# Nanobody recognition of a glutaredoxin-like domain

The most distinctive residue of this site is an arginine in a target strand, with a glutamate from the neighboring strand close by. Any side chain placed there meets both charges at once. The target is a glutaredoxin-like domain from Gammaproteobacteria, and the binder is a nanobody.

Target sequence: MGAELILYTREGCHLCEQMQRELVILKDWPEFQLRIVDIDEDPALRERFNEKVPVLTLGEDIICCHRLDRHGLAAALRPD

Starting nanobody sequence: QVQLQESGGGLVQAGGSLRLSCAKSGRTKSLGPMGWFRQAPGKEREFVAAILWLAGDTNYADSVKGRFTILRDKGMNTAYLQMNSLEPEDTAVYYCAAAEKIYIRGYYFDFWGQGTQVTVSS

Co-folded model of the target and the binder:
Amino acid sequence: MGAELILYTREGCHLCEQMQRELVILKDWPEFQLRIVDIDEDPALRERFNEKVPVLTLGEDIICCHRLDRHGLAAALRPD
Amino acid sequence: QVQLQESGGGLVQAGGSLRLSCAKSGRTKSLGPMGWFRQAPGKEREFVAAILWLAGDTNYADSVKGRFTILRDKGMNTAYLQMNSLEPEDTAVYYCAAAEKIYIRGYYFDFWGQGTQVTVSS
Repeated sequence: MGAELILYTREGCHLCEQMQRELVILKDWPEFQLRIVDIDEDPALRERFNEKVPVLTLGEDIICCHRLDRHGLAAALRPD
Repeated sequence: QVQLQESGGGLVQAGGSLRLSCAKSGRTKSLGPMGWFRQAPGKEREFVAAILWLAGDTNYADSVKGRFTILRDKGMNTAYLQMNSLEPEDTAVYYCAAAEKIYIRGYYFDFWGQGTQVTVSS
């Protein structure tokens, strides 16, 4: 059973597409699941993440924005 | 919930082609992957193809590579499976699937269509 990451996106966001591609190739890392969320469907998310997408989170923690932070993600996925 | 509506199955001669369609609808927008599975009589359901909804990247079972193509149309909220060079061994019930999550180590799907029969005759 792995961690659930959320990737916050917006329609037409090329950086969001790129971050998804970089995430799905991490098959040798600790297991995780990735959920994709469109911020424009929720006014609260739009207010929180407007112009920051893509935003990658684990729970309440923002791991990175715009570009994948591999070191930050690896630290977040460590057990305990 | 996500609802999946399949179409395009039928009977076709070996060497022929079919295109399956799967429209998704529902109250929860889903940006997770979509895929196709199939189940032949007496066999377990097997993976055929999947597509990442956001990025558009695809993955295929070895048995169908080069013959089948999965496509998506984000505007129509629809995935397709173009099946070419069909063989009798492709005969199966084909299921559309969708997920809200991407499981990094495999293709696991939460929502399934009812299936559409594809029969390939010699």

Both chains are numbered sequentially as shown, not by an antibody scheme. All structures and binding effects here are a prediction model's reasonable guesses, not measurements.

The arginine is Arg35 and the glutamate Glu4. Around them the target offers an apolar surface (Val24, Phe32, Leu34, Ile36), a helix carrying Cys16, Glu17, Gln20 and Arg21, and a loop from Leu26 to Glu31. In the starting model, CDR3 of the nanobody lay along the strand, with binder Ile102 and target Leu34 paired through their backbones. CDR2 faced the helix, where binder Asp57 formed a salt bridge with target Arg21. CDR1 reached target Ile36 and Asp38. Each candidate below changed the template, meaning the best design so far.

1. The first candidate carried p.Lys101Arg/p.Arg105Gly, both in CDR3. Lys101 had formed a salt bridge with target Glu4 and a hydrogen bond with Gln33. The Arg105 side chain had hydrogen-bonded to the backbone of target Lys27 and Trp29. The predicted effect was negative, and the template stayed as it was. Arg101 kept the salt bridge to Glu4 but sat close to Arg35, while Gly105 had no steady target contact. Repulsion between like charges probably contributed, though the pair does not separate the two changes.

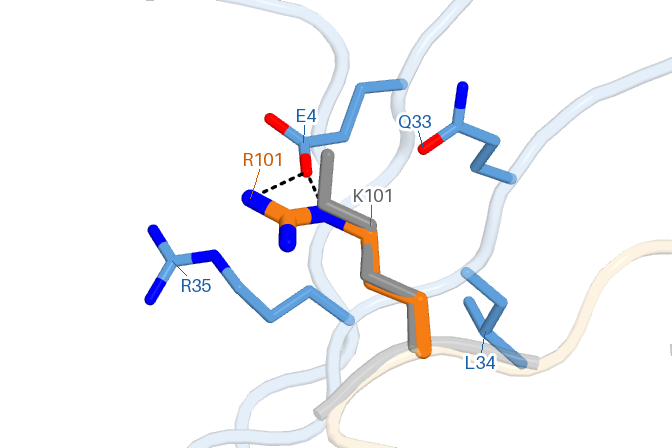
Binder change p.Lys101Arg beside target residues Glu4, Gln33, Leu34 and Arg35, with the old side chain in gray, the new one in orange and the target in blue. Only one of the repeated predictions is pictured each time, with dashes for its possible hydrogen bonds; only those that persist from model to model count as bonds in the text.

2. The next candidate combined p.Leu52Tyr in CDR2 with p.Lys101Tyr in CDR3. Leu52 had packed against target Val24, and Lys101 had bonded to Glu4 and Gln33. Predicted affinity increased strongly, and this candidate became the template. Tyr52 still covered Val24. Tyr101 hydrogen-bonded to both Glu4 and Arg35 and lay against Gln33 and Leu34. An uncharged side chain probably suits a place flanked by opposite charges, but the share owed to each change is unknown.

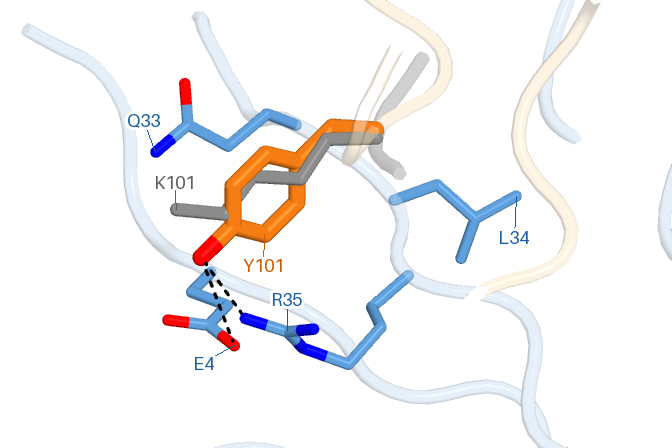
Binder change p.Lys101Tyr beside target residues Glu4, Gln33, Leu34 and Arg35.

3. Here the changes were p.Leu31Phe/p.Leu54Tyr, in CDR1 and CDR2. Leu31 had paired with target Ile36 through the backbone and packed on Ile36 and Asp38. Leu54 had touched Thr9, Cys16, Glu17, Gln20 and Ile36. The modelled interface deteriorated, so the template was kept. Phe31 retained only a slight contact with Ile36. Tyr54 gained a hydrogen bond to the backbone of Arg10 but lost Gln20. The larger ring at position 31 possibly fitted less well.

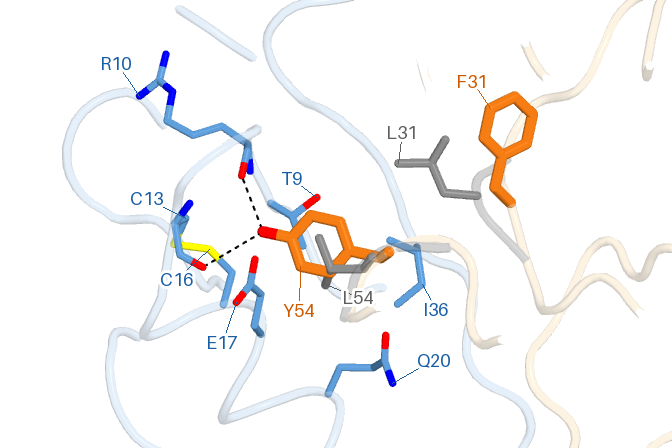
Binder changes p.Leu31Phe and p.Leu54Tyr near target residues Thr9, Arg10, Cys13, Cys16, Glu17, Gln20 and Ile36.

4. This candidate brought p.Tyr101Trp/p.Arg105Ser to CDR3. Tyr101 had hydrogen-bonded to target Glu4 and Arg35, and Arg105 had held the backbone of Lys27 and Trp29. Predicted binding was reduced, and the template did not change. Trp101 packed on the same four residues as tyrosine but made neither hydrogen bond, and Ser105 just grazed Glu31. The loss of polar contacts at both positions is a likely reason.

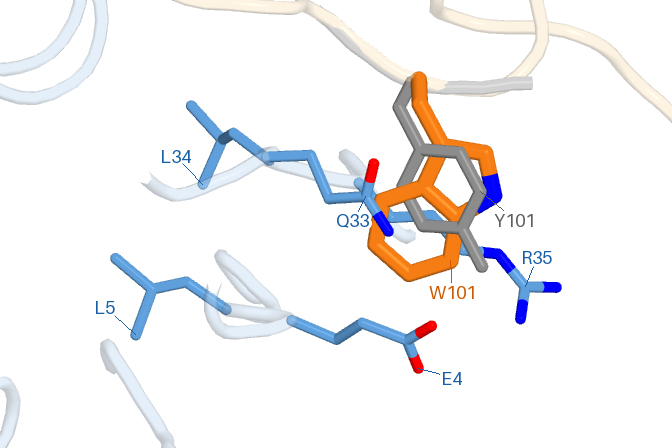
Binder change p.Tyr101Trp beside target residues Glu4, Leu5, Gln33, Leu34 and Arg35.

5. Positions 31 and 54 changed together again, as p.Leu31Trp/p.Leu54Pro. The leucines had covered target Ile36 and Asp38 from CDR1 and the helix around Glu17 from CDR2. Predicted affinity decreased sharply; the template remained in place. Trp31 reached Ile36, Asp38 and Glu41, but Pro54 kept only Thr9 and Gln20. Neighboring Trp53 gained contacts with Glu11 and Ile36, while Tyr52 lost Val24. The smaller proline probably covered too little of the helix.

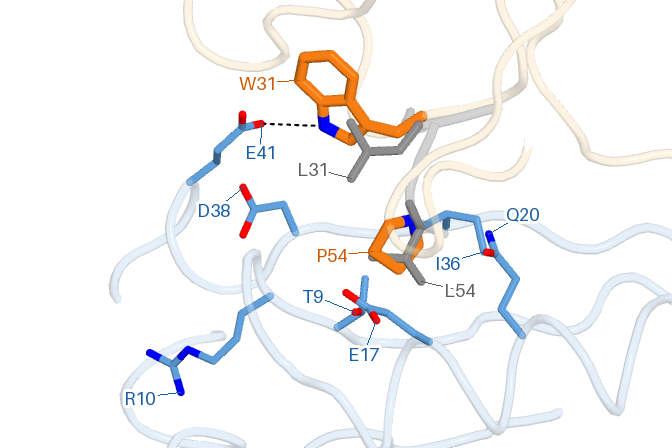
Binder changes p.Leu31Trp and p.Leu54Pro near target residues Thr9, Arg10, Glu17, Gln20, Ile36, Asp38 and Glu41.

6. The changes were p.Ser30Thr in CDR1 and p.Tyr101Leu in CDR3. Ser30 had made only passing contact with target Arg35 and Ile36, whereas Tyr101 had bonded to Glu4 and Arg35. Predicted binding was improved, and the template now carried both changes. Leu101 gave up the hydrogen bonds yet still packed on Glu4, Gln33 and Arg35. Thr30 had no steady contact, and nearby Lys29 gained a salt bridge with Asp38. These contacts do not clearly explain the gain.

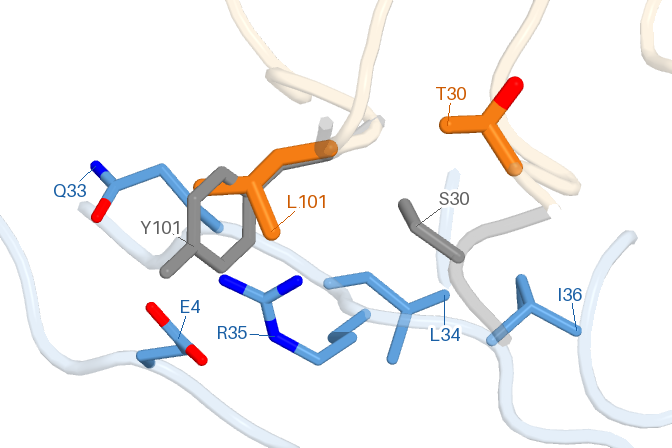
Binder changes p.Ser30Thr and p.Tyr101Leu near target residues Glu4, Gln33, Leu34, Arg35 and Ile36.

7. With p.Lys29Ser/p.Leu101Arg, CDR1 and CDR3 both changed. Lys29 had formed salt bridges with target Asp38 and Glu41, and Leu101 had packed on Glu4, Gln33 and Arg35. The predicted effect was strongly negative, leaving the template unaltered. Arg101 gained a salt bridge with Glu4 but again stood close to Arg35, and binder Glu100 lost its own salt bridge with Arg35. Ser29 made only marginal contacts. Like-charge repulsion is a plausible cause, alongside the lost lysine.

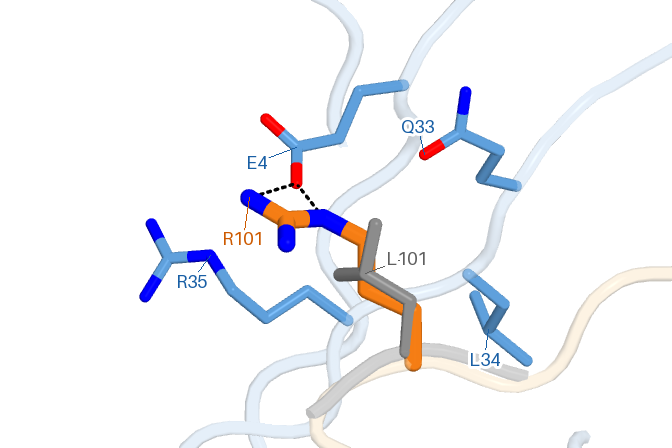
Binder change p.Leu101Arg beside target residues Glu4, Gln33, Leu34 and Arg35.

8. Three changes came together: p.Lys29Leu/p.Ile104Leu/p.Tyr108Asn. Lys29 had bridged target Asp38 and Glu41. Ile104 had packed on Val24 and Phe32, with a hydrogen bond from its backbone to Lys27, and Tyr108 had touched nothing steadily. The modelled interface improved, and the candidate became the template. Leu104 kept Val24 and Phe32, while Leu29 and Asn108 had no steady target contact. Since several polar contacts disappeared, the contacts leave this gain unexplained.

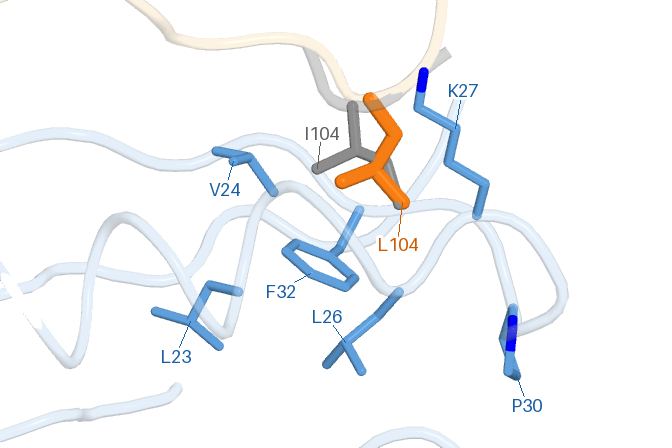
Binder change p.Ile104Leu near target residues Leu23, Val24, Leu26, Lys27, Pro30 and Phe32.

9. This candidate tested p.Leu31Lys/p.Leu101Ser. Leu31 had packed on target Ile36, Val37 and Asp38, and Leu101 on Glu4, Gln33 and Arg35. Predicted affinity fell by a large margin, and the template was retained. Lys31 formed a salt bridge with Glu41 and kept Ile36 and Asp38, but Ser101 merely brushed the strand residues. A small polar side chain probably covers too little surface at position 101.

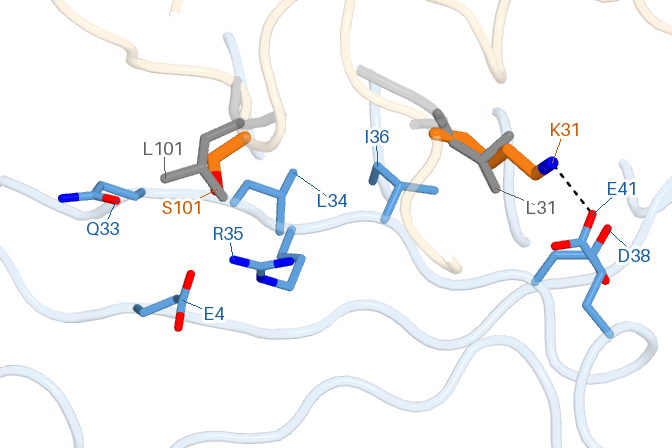
Binder changes p.Leu31Lys and p.Leu101Ser near target residues Glu4, Gln33, Leu34, Arg35, Ile36, Asp38 and Glu41.

10. In p.Leu31Ser/p.Tyr52Gln, both new side chains were polar. Leu31 had covered target Ile36, Val37 and Asp38, and Tyr52 had packed on Gln20 and Val24. Predicted binding was reduced, so the template stood. Ser31 kept Ile36, including a backbone pairing, but lost Val37 and Asp38. Gln52 left Val24 and scarcely met Gln20. Lost apolar contact is the likely reason.

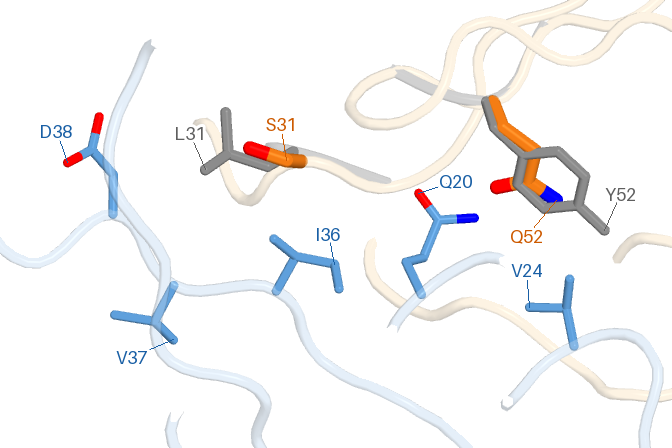
Binder changes p.Leu31Ser and p.Tyr52Gln near target residues Gln20, Val24, Ile36, Val37 and Asp38.

11. Tyrosine returned to CDR3 in p.Leu101Tyr/p.Arg105Pro. Leu101 had packed on target Glu4, Gln33 and Arg35. Arg105 had hydrogen-bonded to the Lys27 backbone and formed a salt bridge with Glu31. The modelled interface deteriorated greatly, and the template was not replaced. Tyr101 actually gained contacts, among them a hydrogen bond to Glu4, whereas Pro105 hardly met Glu31. The missing arginine charge may account for much of the loss.

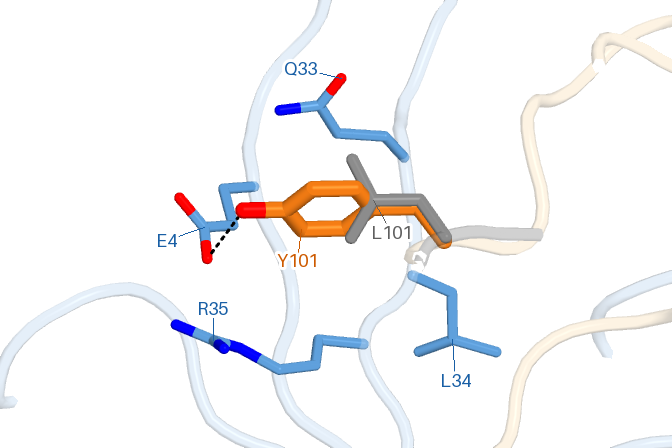
Binder change p.Leu101Tyr beside target residues Glu4, Gln33, Leu34 and Arg35.

12. The pair p.Tyr103Arg/p.Leu104Ile also lay in CDR3. Tyr103 had packed on target Gln33, and Leu104 on Val24 and Phe32. The predicted effect was strongly negative, and the template was left alone. Arg103 still packed on Gln33, and Ile104 kept both its partners while adding Lys27. The contacts therefore do not explain the drop.

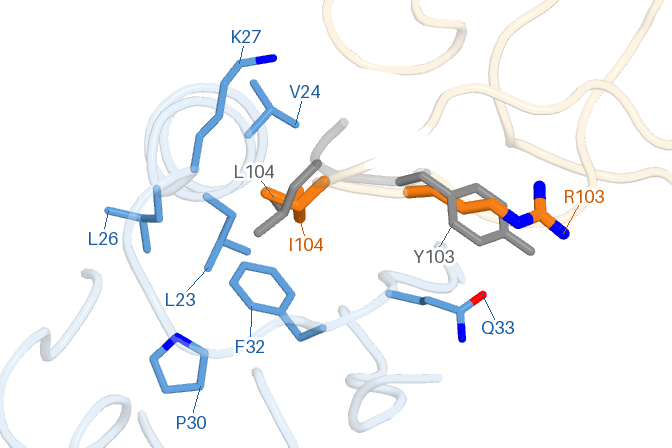
Binder changes p.Tyr103Arg and p.Leu104Ile near target residues Leu23, Val24, Leu26, Lys27, Pro30, Phe32 and Gln33.

13. Next came p.Leu101Phe/p.Leu104Arg. Leu101 had packed on target Glu4, Gln33 and Arg35, and Leu104 on Val24 and Phe32. Predicted binding was much reduced; the template carried on. Phe101 kept its partners and added Leu34. Arg104 hydrogen-bonded to the backbone of Leu26 and Trp29 but lost Val24. A charged side chain probably suits this largely apolar patch poorly.

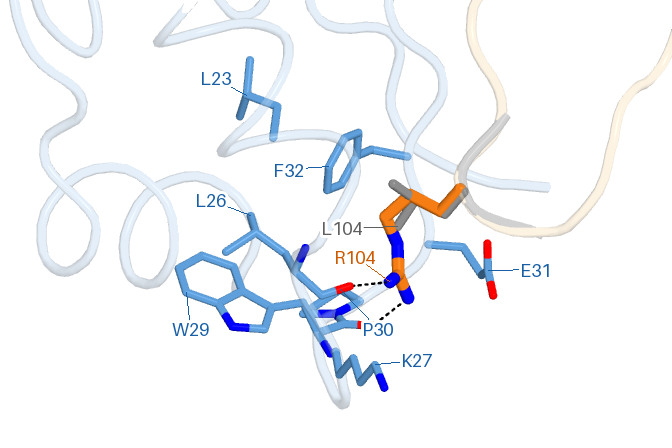
Binder change p.Leu104Arg near target residues Leu23, Leu26, Lys27, Trp29, Pro30, Glu31 and Phe32.

14. Three CDR3 residues changed in p.Ile102Val/p.Tyr103Trp/p.Arg105Lys. Ile102 had packed on target Gln20, Leu34 and Ile36, Tyr103 on Gln33, and Arg105 had held Lys27 and Glu31. Predicted affinity decreased markedly, and the template persisted. Val102 kept the backbone pairing with Leu34 but lost Gln20, while Trp103 and Lys105 had no steady target contact. The lost contacts fit the result, without showing which change mattered most.

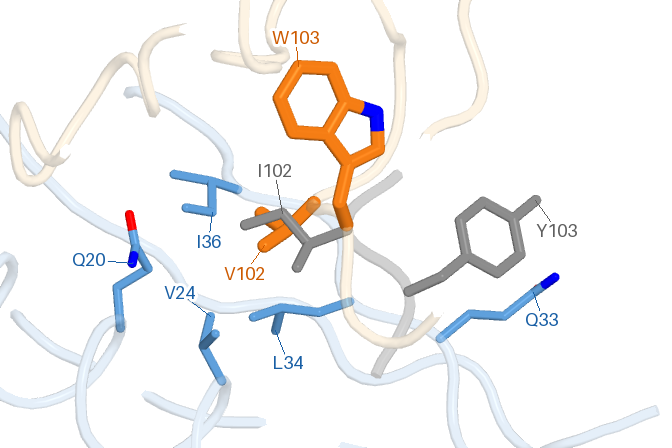
Binder changes p.Ile102Val and p.Tyr103Trp near target residues Gln20, Val24, Gln33, Leu34 and Ile36.

15. This candidate joined p.Tyr52Gly/p.Glu100Gln/p.Tyr103Gln. Tyr52 had packed on target Gln20 and Val24, Tyr103 on Gln33, and Glu100 had lightly touched Leu34 and Arg35. The predicted effect was negative and large, so the template held. The model could not place the new side chains reliably, leaving no contacts to interpret. Loss of the two aromatic residues is one possible reason.

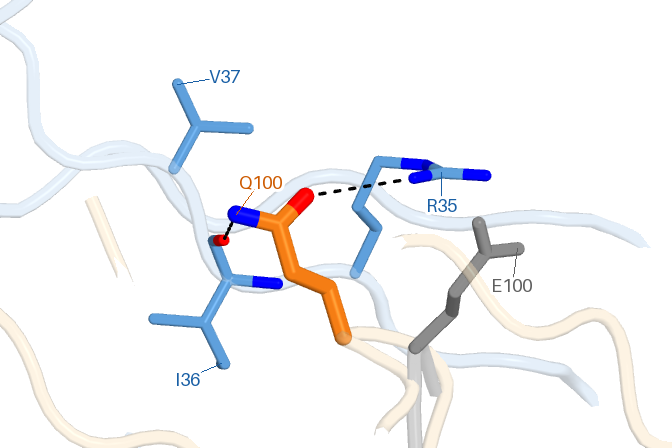
Binder change p.Glu100Gln near target residues Arg35, Ile36 and Val37.

16. The changes p.Ile102Leu/p.Leu104Gly fell on the apolar part of CDR3. Ile102 had packed on target Gln20, Leu34 and Ile36, and Leu104 on Val24 and Phe32. The modelled interface deteriorated severely, and the template was unchanged. No trustworthy arrangement emerged for the new residues. Glycine has no side chain to cover Val24 and Phe32, which may have contributed.

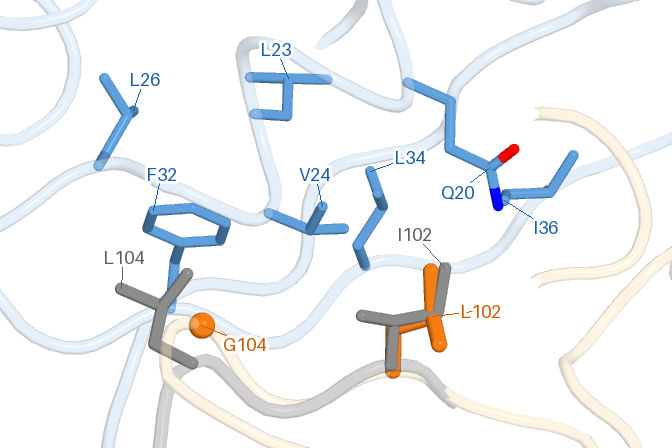
Binder changes p.Ile102Leu and p.Leu104Gly near target residues Gln20, Leu23, Val24, Leu26, Phe32, Leu34 and Ile36.

17. Charge entered CDR1 and CDR2 through p.Leu31Arg/p.Leu54Glu. Leu31 had packed on target Ile36, Val37 and Asp38, and Leu54 on Cys16, Glu17, Gln20 and Ile36. Predicted affinity decreased, and the template was kept. Arg31 formed salt bridges with Glu11, Asp38 and Glu41, but Glu54 made only fleeting contacts. An acidic side chain near target Glu17 is probably less suitable than leucine.

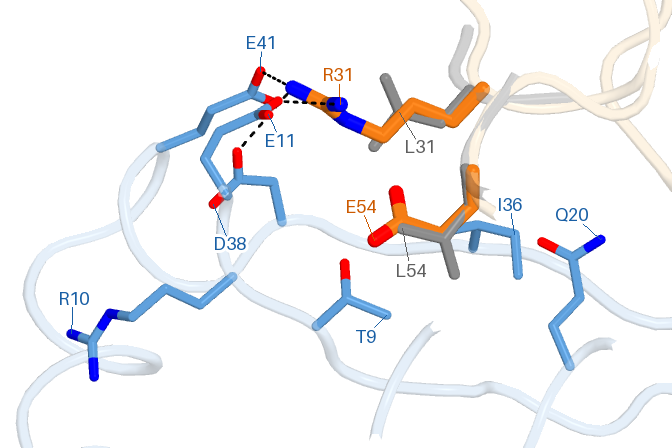
Binder changes p.Leu31Arg and p.Leu54Glu near target residues Thr9, Arg10, Glu11, Gln20, Ile36, Asp38 and Glu41.

18. Another candidate carried p.Asp57Asn/p.Leu101Phe/p.Arg105Gly. Asp57 had formed a salt bridge with target Arg21, Leu101 had packed on Glu4, Gln33 and Arg35, and Arg105 had held Lys27 and Glu31. Predicted binding was greatly reduced, and the template was not updated. The new contacts could not be modelled with confidence. Asparagine and glycine both lack the charges they replaced, a likely part of the loss.

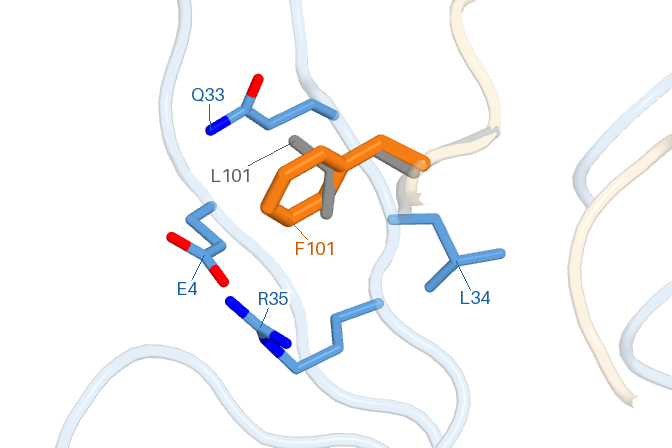
Binder change p.Leu101Phe beside target residues Glu4, Gln33, Leu34 and Arg35.

The best design overall was candidate 8, whose predicted affinity was far higher than that of the starting nanobody. It differed from the start by p.Lys29Leu/p.Ser30Thr/p.Leu52Tyr/p.Lys101Leu/p.Ile104Leu/p.Tyr108Asn.

Final nanobody sequence: QVQLQESGGGLVQAGGSLRLSCAKSGRTLTLGPMGWFRQAPGKEREFVAAIYWLAGDTNYADSVKGRFTILRDKGMNTAYLQMNSLEPEDTAVYYCAAAELIYLRGYNFDFWGQGTQVTVSS

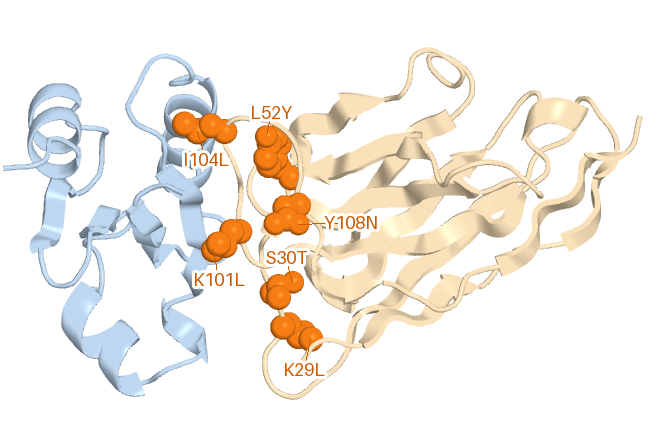
The whole final complex, with the target in pale blue, the binder in pale orange and the side chains that differ from the start as orange spheres.

What this target wants from a binder, as far as the predictions go, is an apolar center with a few well-placed charges at its edges. Beside target Glu4 and Arg35, they favored an uncharged side chain at position 101, first tyrosine and then leucine. Arginine there came with a loss on both occasions, and serine covered little. At position 104, leucine suited Val24 and Phe32, and candidates with arginine or glycine fared much worse. Ile102 filled the space by Leu34 and Ile36 while its backbone paired with Leu34.

Leucine was also favored at positions 31 and 54, against Ile36 and the helix. Aromatic, polar and charged replacements at 31 all accompanied losses, even when they formed new salt bridges, as did tyrosine, proline and glutamate at 54. Tyr52 covered Val24, and Tyr103 packed on Gln33; no replacement tried for either of these tyrosines came with a gain.

Two charges appear worth keeping: Arg105, which reaches the Lys27 backbone and Glu31, and Asp57, which pairs with Arg21. Every candidate that replaced Arg105 did worse, including the one with lysine. All these changes were made in combination, so each lesson is a lean rather than a proof, and the gains that came with Thr30, Leu29 and Asn108 remain unexplained by contacts. The predictions favor keeping the apolar center and these two charges, and avoiding a positive charge beside Arg35.